Editing a minibinder against B9 domain-containing protein 2

The target is B9 domain-containing protein 2: MAEVHIIGQIREAKDFPKPHLFCKWHLHIGNNWKVIEGKCEGQTQVAWSQFDNVCRWSFPVDIHLATAGLQGWPKIYIEVYHLDWLGRAHLFGYGLVTVPSSPGNHKLDCYTWRPFGSLKERFTQFFLGGGVHLRYPDWILSPGERYKLSTEAMGVVSFDLSVILRNFTNYGVEYQ

The starting binder is: SPEIERYKGRIKELEGMMEGTRREIANPDISDKEREKDRHFLKFLQNLRDLFQDYLRDAEAAQ

Predicted starting complex, target first:
């Protein structure tokens, strides 16, 4: 079986509209993948933004996977929350990035989005795995203004990930 | 299977949103700032579509 090591950190959140952020994260892998070692989900500590509007977590990621193929390549799903002064958590955005398939060190920027109005339920179902089919007439996007009224761009979560590949030669992957 | 049809429906929904977003990116009347936000949103939608494509392939393989 081929193996992937994903080692690094969920480094920081930048350009969110409020401080006091934490991030929940999950690794999604296909059925032909299995976890040899490491946590595939977690939650960062709450961080304050400093002078540069950056909340720094430096949250460790250390995951060892095995696979029987290239289908279902790992993706990192995140939710960013703001913790208010009353201790209530407010969802500030969803993000999804694919783990790089090339070996080496990678800096990833995960742009986040917050749906509202009629799209909020649909995005929640995508990320919570509820599996409910949504048949809304407004799935047909017109140019411009409509999707802006239903979604809100939020900040960026940055990752530093090192990817180590082993035994991928059976899939035509060569690395040196 | 109800699961397979659900994933197909999600993919179709996402492809519709992607097409609308591509048309907005091509619209000469939006600002450069709005166009850049649309490109990031399109990437987000592409990642979601790819995720549901993976789910669909796994569900079909399990039949």
């Amino acid at each position: 079986m081929a193996e992937v090591h994903i080692i690094g950190q969920i480094r920081e959140a930048k350009d969110f509209p409020k401080p006091h952020l934490f991030c929940k994260w999950h690794l999604h892998i296909g059925n032909n993948w299995k976890v040899i070692e490491g946590k595939c989900e977690g939650q960062t500590q709450v961080a304050w933004s400093q002078f540069d509007n950056v909340c720094r977590w430096s949250f460790p990621v250390d995951i060892h996977l095995a696979t029987a193929g290239l289908q279902g390549w790992p993706k990192i799903y995140i939710e960013v929350y703001h913790l208010d002064w009353l201790g209530r958590a407010h969802l500030f955005g969803y993000g999804l990035v694919t783990v790089p398939s090339s070996p080496g060190n990678h800096k990833l920027d995960c742009y986040t989005w917050r749906p509202f109005g009629s799209l909020k339920e649909r995005f929640t179902q995508f990320f919570l795995g509820g599996g409910v089919h949504l048949r809304y007439p407004d799935w047909i996007l017109s140019p411009g203004e409509r999707y802006k009224l239903s979604t809100e761009a939020m900040g960026v979560v940055s990752f530093d990930l090192s990817v180590i590949l082993r035994n991928f030669t059976n899939y035509g992957v060569e690395y040196q | 299977s109800p699961e397979i049809e659900r994933y197909k429906g999600r993919i179709k929904e996402l492809e519709g949103m992607m097409e609308g977003t591509r048309r907005e990116i091509a619209n000469p009347d939006i600002s450069d700032k709005e166009r850049e936000k649309d490109r990031h949103f399109l990437k987000f939608l592409q990642n979601l579509r790819d995720l549901f494509q993976d789910y669909l392939r796994d569900a079909e393989a399990a039949q």

Every structure and every effect on binding described here is predicted by computation rather than measured.

The first mutant puts alanine in place of the binder's Glu13, which lies against target Trp139, and tryptophan in place of Arg57, which grazes target Gln71. Compared with the starting design, predicted binding is better, and this becomes the current lead. Ala13 has no lasting contact, while Trp57 rests on Gln71. The binder also shifts, and its His40 gains a hydrogen bond to target Tyr111. The broad indole ring may help, but neither edit is tested alone.

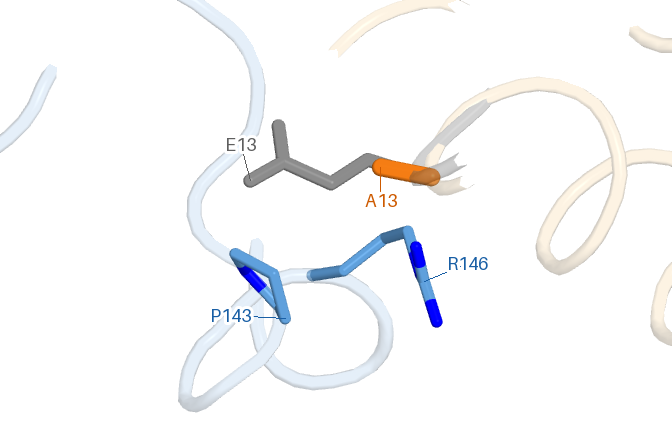
Alanine in place of Glu13 near target Pro143 and Arg146, with the old binder laid onto the new pose, the old side chain gray, the new one orange and target residues blue. These views use one predicted model apiece and draw its polar contacts as dashes; the description keeps to bonds found in a majority of the models.

Next comes arginine in place of Lys37, a second-helix residue that only brushes target Trp113 and Ala153. The edit is predicted to help binding greatly and joins the current lead. In a shifted pose, Arg37 packs against both residues and hydrogen-bonds to the backbone of target Thr151. Its longer reach and flat guanidinium group probably explain the gain, despite the like charge of target Lys148 nearby.

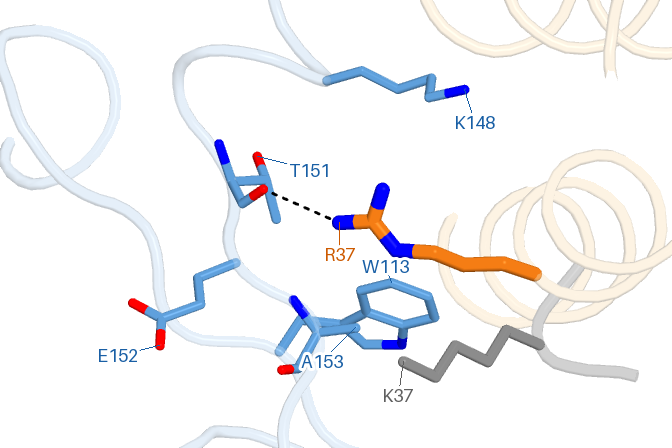
Arginine in place of Lys37, with target Trp113, Lys148, Thr151 and Ala153.

Consider leucine in place of Ala13 and lysine in place of Glu60, where neither old residue has a steady partner. Should these edits be adopted, the target is expected to be held more weakly, so they are dropped. Leu13 scarcely reaches target Tyr136, Lys60 finds nothing, and binder Phe44 loses target Phe127. The added bulk seems to buy little, though the charge reversal could also be responsible.

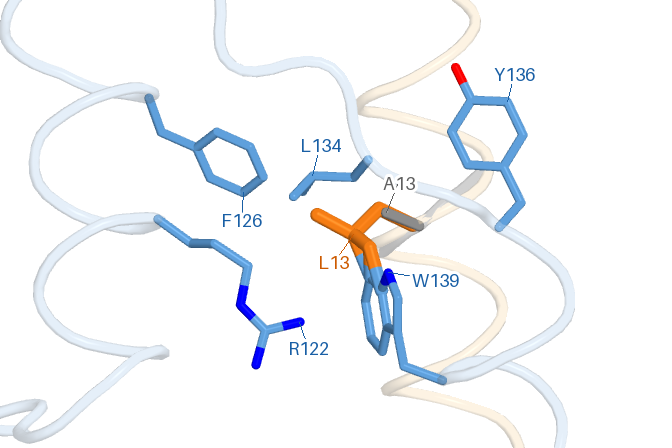
Leucine in place of Ala13, with target Phe126, Tyr136 and Trp139.

Another mutant has alanine in place of Asp54 and glycine in place of Tyr55. Asp54 sits against target Gly72 and forms a salt bridge with target Lys75, while Tyr55 leans on target His28. Against the current lead, modelled binding is worse. The pose moves, the salt bridge and ring contact vanish, and Ala54 only skims Gly72. Either loss could matter, as could glycine's tendency to loosen a helix.

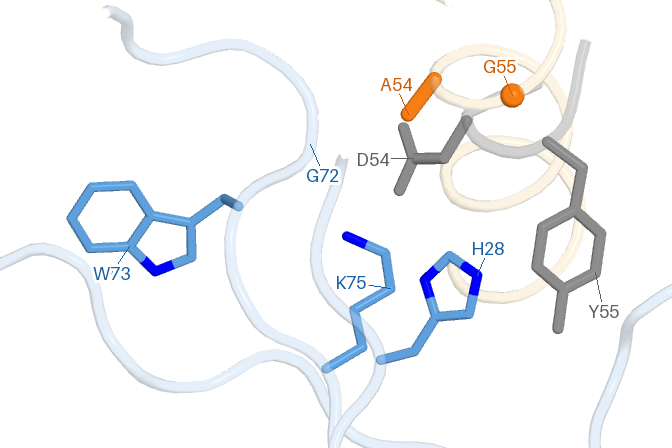
Alanine in place of Asp54 and glycine in place of Tyr55, with target His28, Gly72 and Lys75.

Now take tyrosine in place of Phe44, whose ring nestles among target Gly95, Leu96, Trp113, Phe123 and Phe127. This edit is predicted to hurt binding severely. The binder shifts, and Tyr44 keeps only Trp113. The likely reason is that this close-fitting, nonpolar pocket has neither room nor a partner for a hydroxyl group.

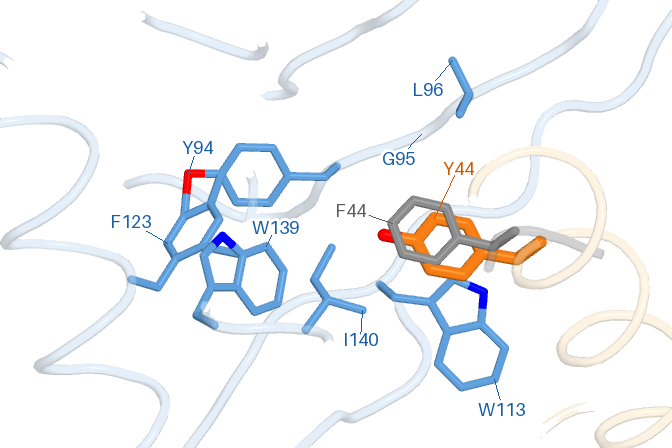
Tyrosine in place of Phe44, with target Gly95, Leu96, Trp113 and Phe123.

With lysine in place of Arg10, which rests on target Phe126 from the first helix, the target is expected to be held about equally tightly. The current lead stays. Lys10 lies against target Tyr136 and Leu141 in an altered pose, and binder Phe44 parts from target Phe123 and Phe127. Perhaps the new contacts offset the lost ones.

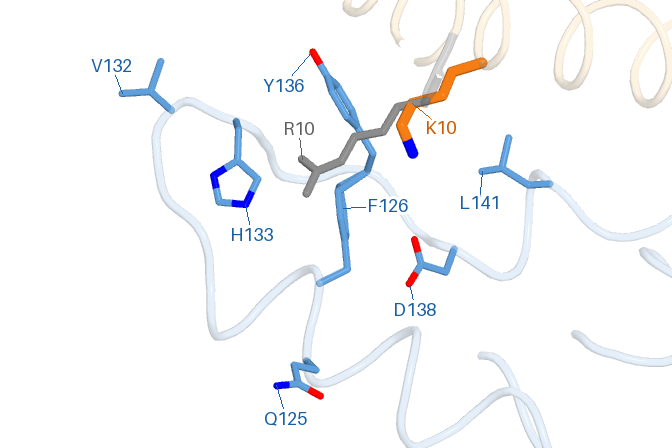
Lysine in place of Arg10, with target Phe126, Tyr136 and Leu141.

The next mutant combines aspartate in place of Glu24, tryptophan in place of Leu48, serine in place of Tyr55 and arginine in place of Trp57. On the target, Glu24 grazes Lys148, Leu48 meets Leu96 and Phe127, Tyr55 meets His28, and Trp57 meets Gln71. The computed result is worse than the current lead. Asp24 forms a salt bridge with Lys148 but approaches the like-charged target Glu145. Trp48 adds target Tyr77, Ser55 loses His28, and Arg57 retains Gln71. Binder Phe44 loses target Leu96 and Phe123, so the larger ring at 48 may crowd it, though no single edit can be blamed.

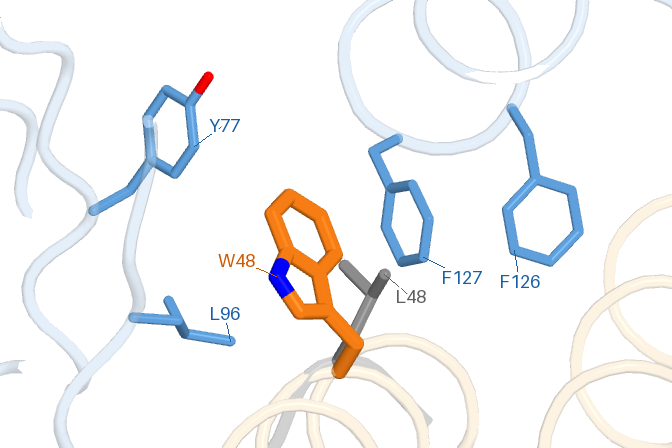
Tryptophan in place of Leu48, with target Tyr77, Leu96, Phe126 and Phe127.

Binding is next evaluated for phenylalanine in place of Glu24 and alanine in place of Asp38, two acids at the fringe of target Lys148. The pair is predicted to hurt binding badly. Phe24 settles on target Tyr147 and Leu149, Ala38 just reaches Leu149, and binder Met17 loses Tyr147. Plausibly the new ring displaces Met17, or the acids supply useful negative charge near Lys148.

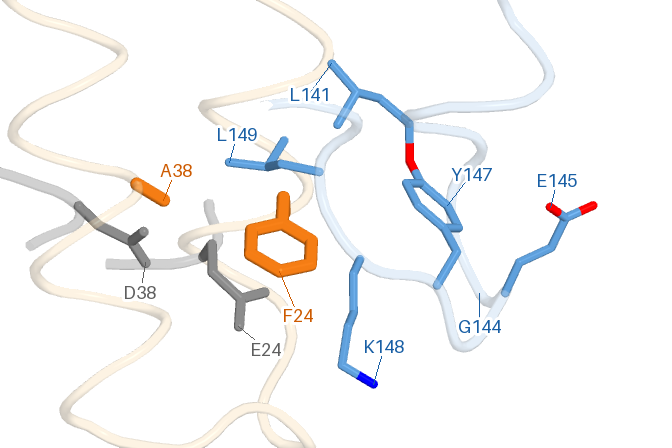
Phenylalanine in place of Glu24 and alanine in place of Asp38, with target Tyr147, Lys148 and Leu149.

Suppose we put phenylalanine in place of Gly16 and leucine in place of Gly20. Both glycines lightly touch target Pro143, and Gly20 also skims target Gly144. Should these be adopted, the modelled hold on the target becomes far weaker. Phe16 meets target Ile140, and Leu20 lies against target Tyr147, hydrogen-bonding to it through the binder's backbone. Yet Met17 again loses Tyr147. The glycines may be what lets this helix approach closely.

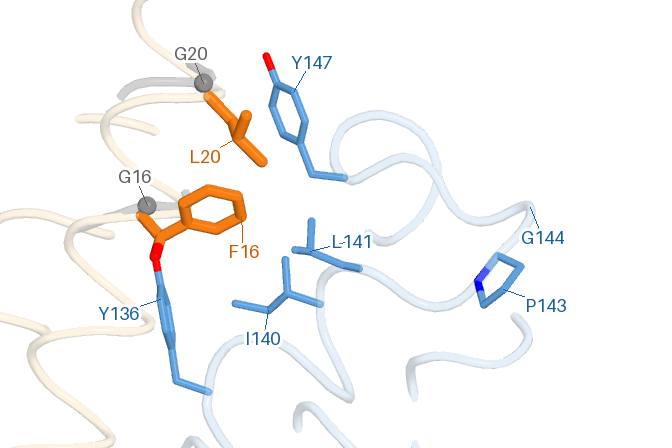
Phenylalanine in place of Gly16 and leucine in place of Gly20, with target Ile140, Pro143, Gly144 and Tyr147.

Then comes glutamine in place of Asp58, which lies against target Gly30 and Asn31 and hydrogen-bonds to the Asn31 backbone. Relative to the current lead, predicted binding is far worse. Gln58 still touches Asn31, but the hydrogen bond and the Gly30 contact are gone. A short carboxylate apparently suits this loop's backbone in a way that a longer, neutral amide does not.

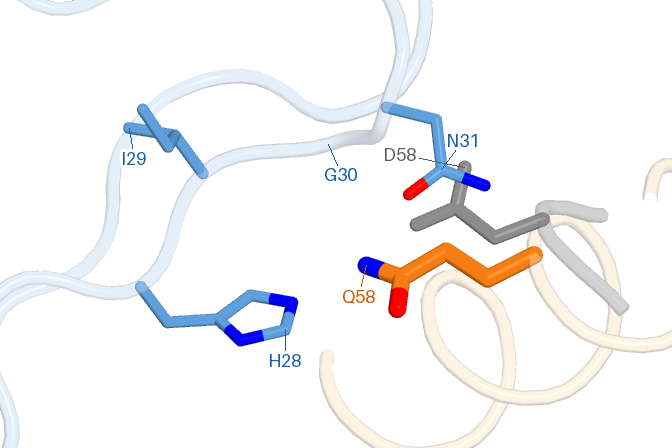
Glutamine in place of Asp58, with target Gly30 and Asn31.

A further mutant carries arginine in place of Glu24, at the edge of target Lys148, and leucine in place of Phe44, in the pocket between target Leu96, Trp113 and Phe127. These edits are computed to hurt binding greatly. The pose changes, Arg24 has no stable contact, and Leu44 retains only Trp113. Together with the tyrosine result, this suggests that the pocket needs phenylalanine's shape as well as its nonpolarity, although positive charge near Lys148 may share the blame.

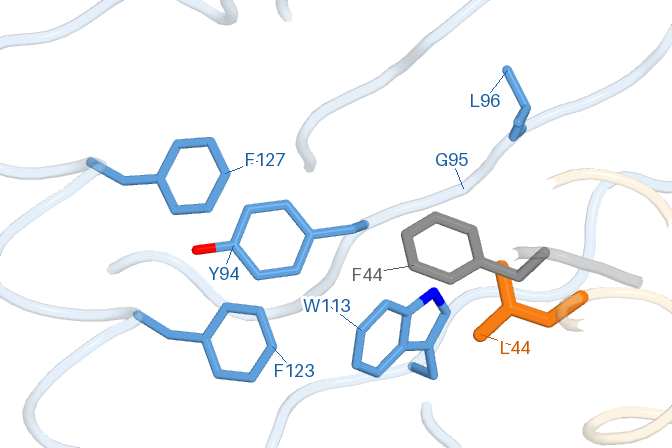
Leucine in place of Phe44, with target Leu96, Trp113, Phe123 and Phe127.

Leucine in place of Ala13 returns, now with isoleucine in place of Met18. Neither old residue engages the target steadily. With this pair, the target is expected to be held more weakly. Leu13 reaches target Leu141, Ile18 stays clear, and binder Leu48 loses target Phe127. Both Leu13 mutants thus fall short, hinting that bulk here disturbs packing elsewhere, but each has a second edit.

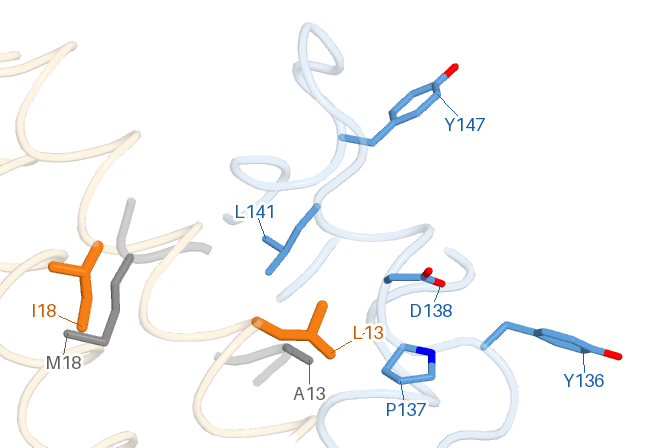
Leucine in place of Ala13 and isoleucine in place of Met18, with target Tyr136, Leu141 and Tyr147.

Now we have glutamine in place of Arg6, leucine in place of Arg10, tyrosine in place of Arg37 and proline in place of Trp57. Arg6 has no steady partner. On the target, Arg10 touches Phe126, Arg37 engages Trp113, Thr151 and Ala153, and Trp57 touches Gln71. The prediction is far worse than for the current lead. In a shifted pose, Gln6 and Leu10 meet target Leu134, and Leu10 also meets target Trp139. Tyr37 keeps only Ala153, Pro57 hardly reaches Gln71, and binder Asp58 loses its hydrogen bond. Giving up Arg37 and putting proline in a helix are both likely costs.

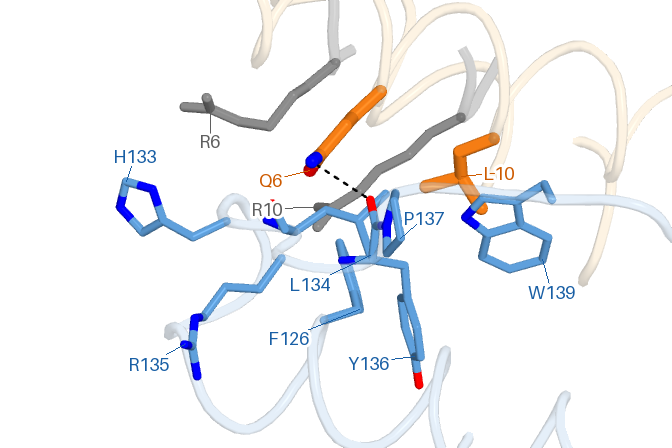
Leucine in place of Arg10 and glutamine in place of Arg6, with target Phe126, Leu134 and Trp139.

We then evaluate phenylalanine in place of Arg10, which rests on target Phe126, and tyrosine in place of Asp38, which skirts target Lys148. They are predicted to hurt binding heavily. Phe10 moves to target Pro137 and Ile140, Tyr38 remains marginal, and binder Phe44 loses target Phe127. Similar losses cost little with Lys10, so the contacts alone do not explain the drop. Removing the two charges may matter.

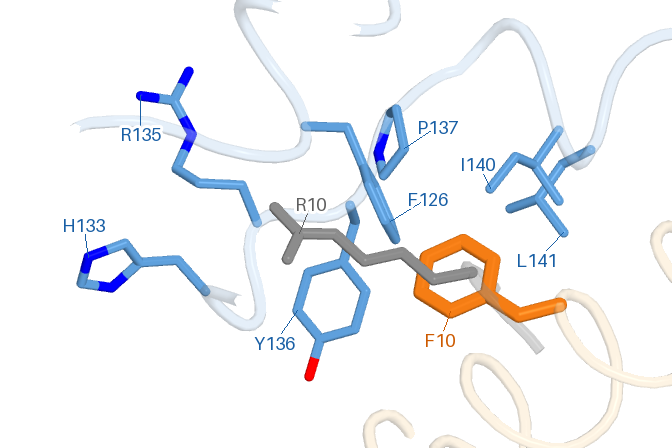
Phenylalanine in place of Arg10, with target Phe126, Pro137 and Ile140.

Take next lysine in place of Arg10, alanine in place of Leu14, tyrosine in place of Phe41 and glutamate in place of Gln53. Arg10 and Leu14 both touch target Phe126, Phe41 contacts target Trp113, Tyr147 and Thr151, and Gln53 has no regular partner. Should all four be adopted, the target is expected to be held more tightly, and this mutant becomes the current lead. Lys10 keeps Phe126, Ala14 lets go, Tyr41 keeps only Trp113, and Glu53 grazes target Gln71. Binder Asp54 gains a hydrogen bond to Gln71, which may contribute, but the contacts offer no clear explanation. Lys10 alone was neutral, and the other edits are not isolated.

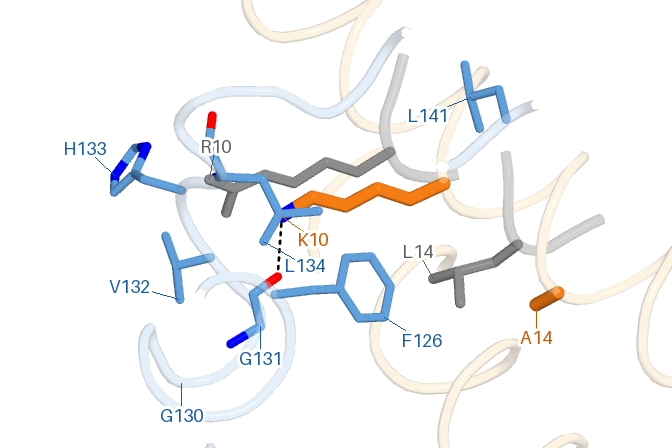
Lysine in place of Arg10 and alanine in place of Leu14, with target Phe126, Leu134 and Leu141.

Consider serine in place of Gln46, which has no lasting contact with the target. Modelled binding is about equivalent, and the current lead is retained. Ser46 finds no partner either, so this position probably lies outside the interface.

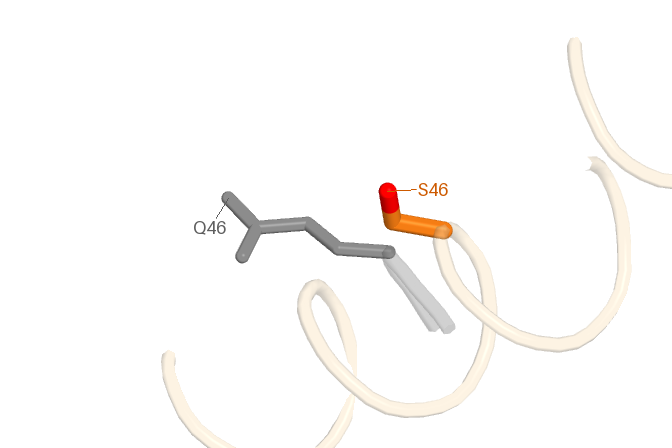
Serine in place of Gln46, with no target residue close enough to be drawn.

The best design overall carries Lys10, Ala13, Ala14, Arg37, Tyr41, Glu53 and Trp57. It is predicted to bind far better than the starting design, with a confidently modelled interface. Its sequence is: SPEIERYKGKIKAAEGMMEGTRREIANPDISDKERERDRHYLKFLQNLRDLFEDYLWDAEAAQ

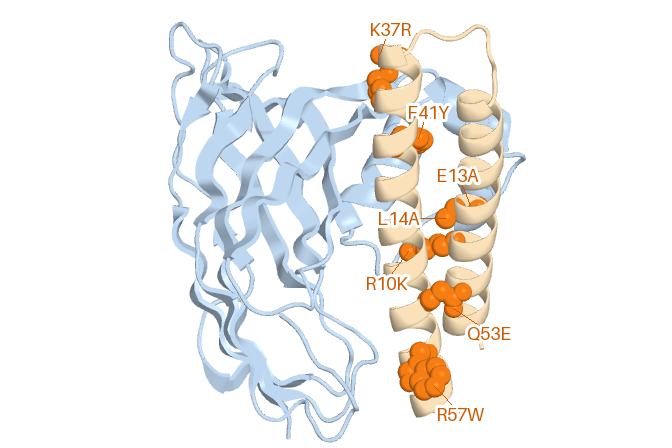
The final complex, with the target pale blue, the binder pale orange and side chains that differ from the start as orange spheres.

For this target, the predictions favor an interface carried mainly by the binder's second helix. At its center they favor phenylalanine at 44, against target Leu96, Trp113 and Phe127. The best design surrounds this with Leu48 and Leu51 on target Leu96, Phe52 on target Phe126, and hydrogen bonds from His40 to target Tyr111 and from Asn47 to target Leu96 and Thr98. The clearest single-edit preferences, besides Phe44, are arginine at 37, beside target Trp113 and Ala153, and aspartate at 58, for the backbone of target Asn31. With less certainty, the predictions favor an acid at 54 for target Lys75, tyrosine at 55 for target His28, and tryptophan at 57 for target Gln71.

On the first helix, they lean toward a long basic residue at 10 and small residues at 13, 16 and 20, with Met17 left against target Tyr147. They argue against tyrosine or leucine at 44, glutamine at 58, and removing the acids at 24 and 38. Above all, they discourage bulk added merely to make contacts, since new contacts here often come with the loss of existing ones.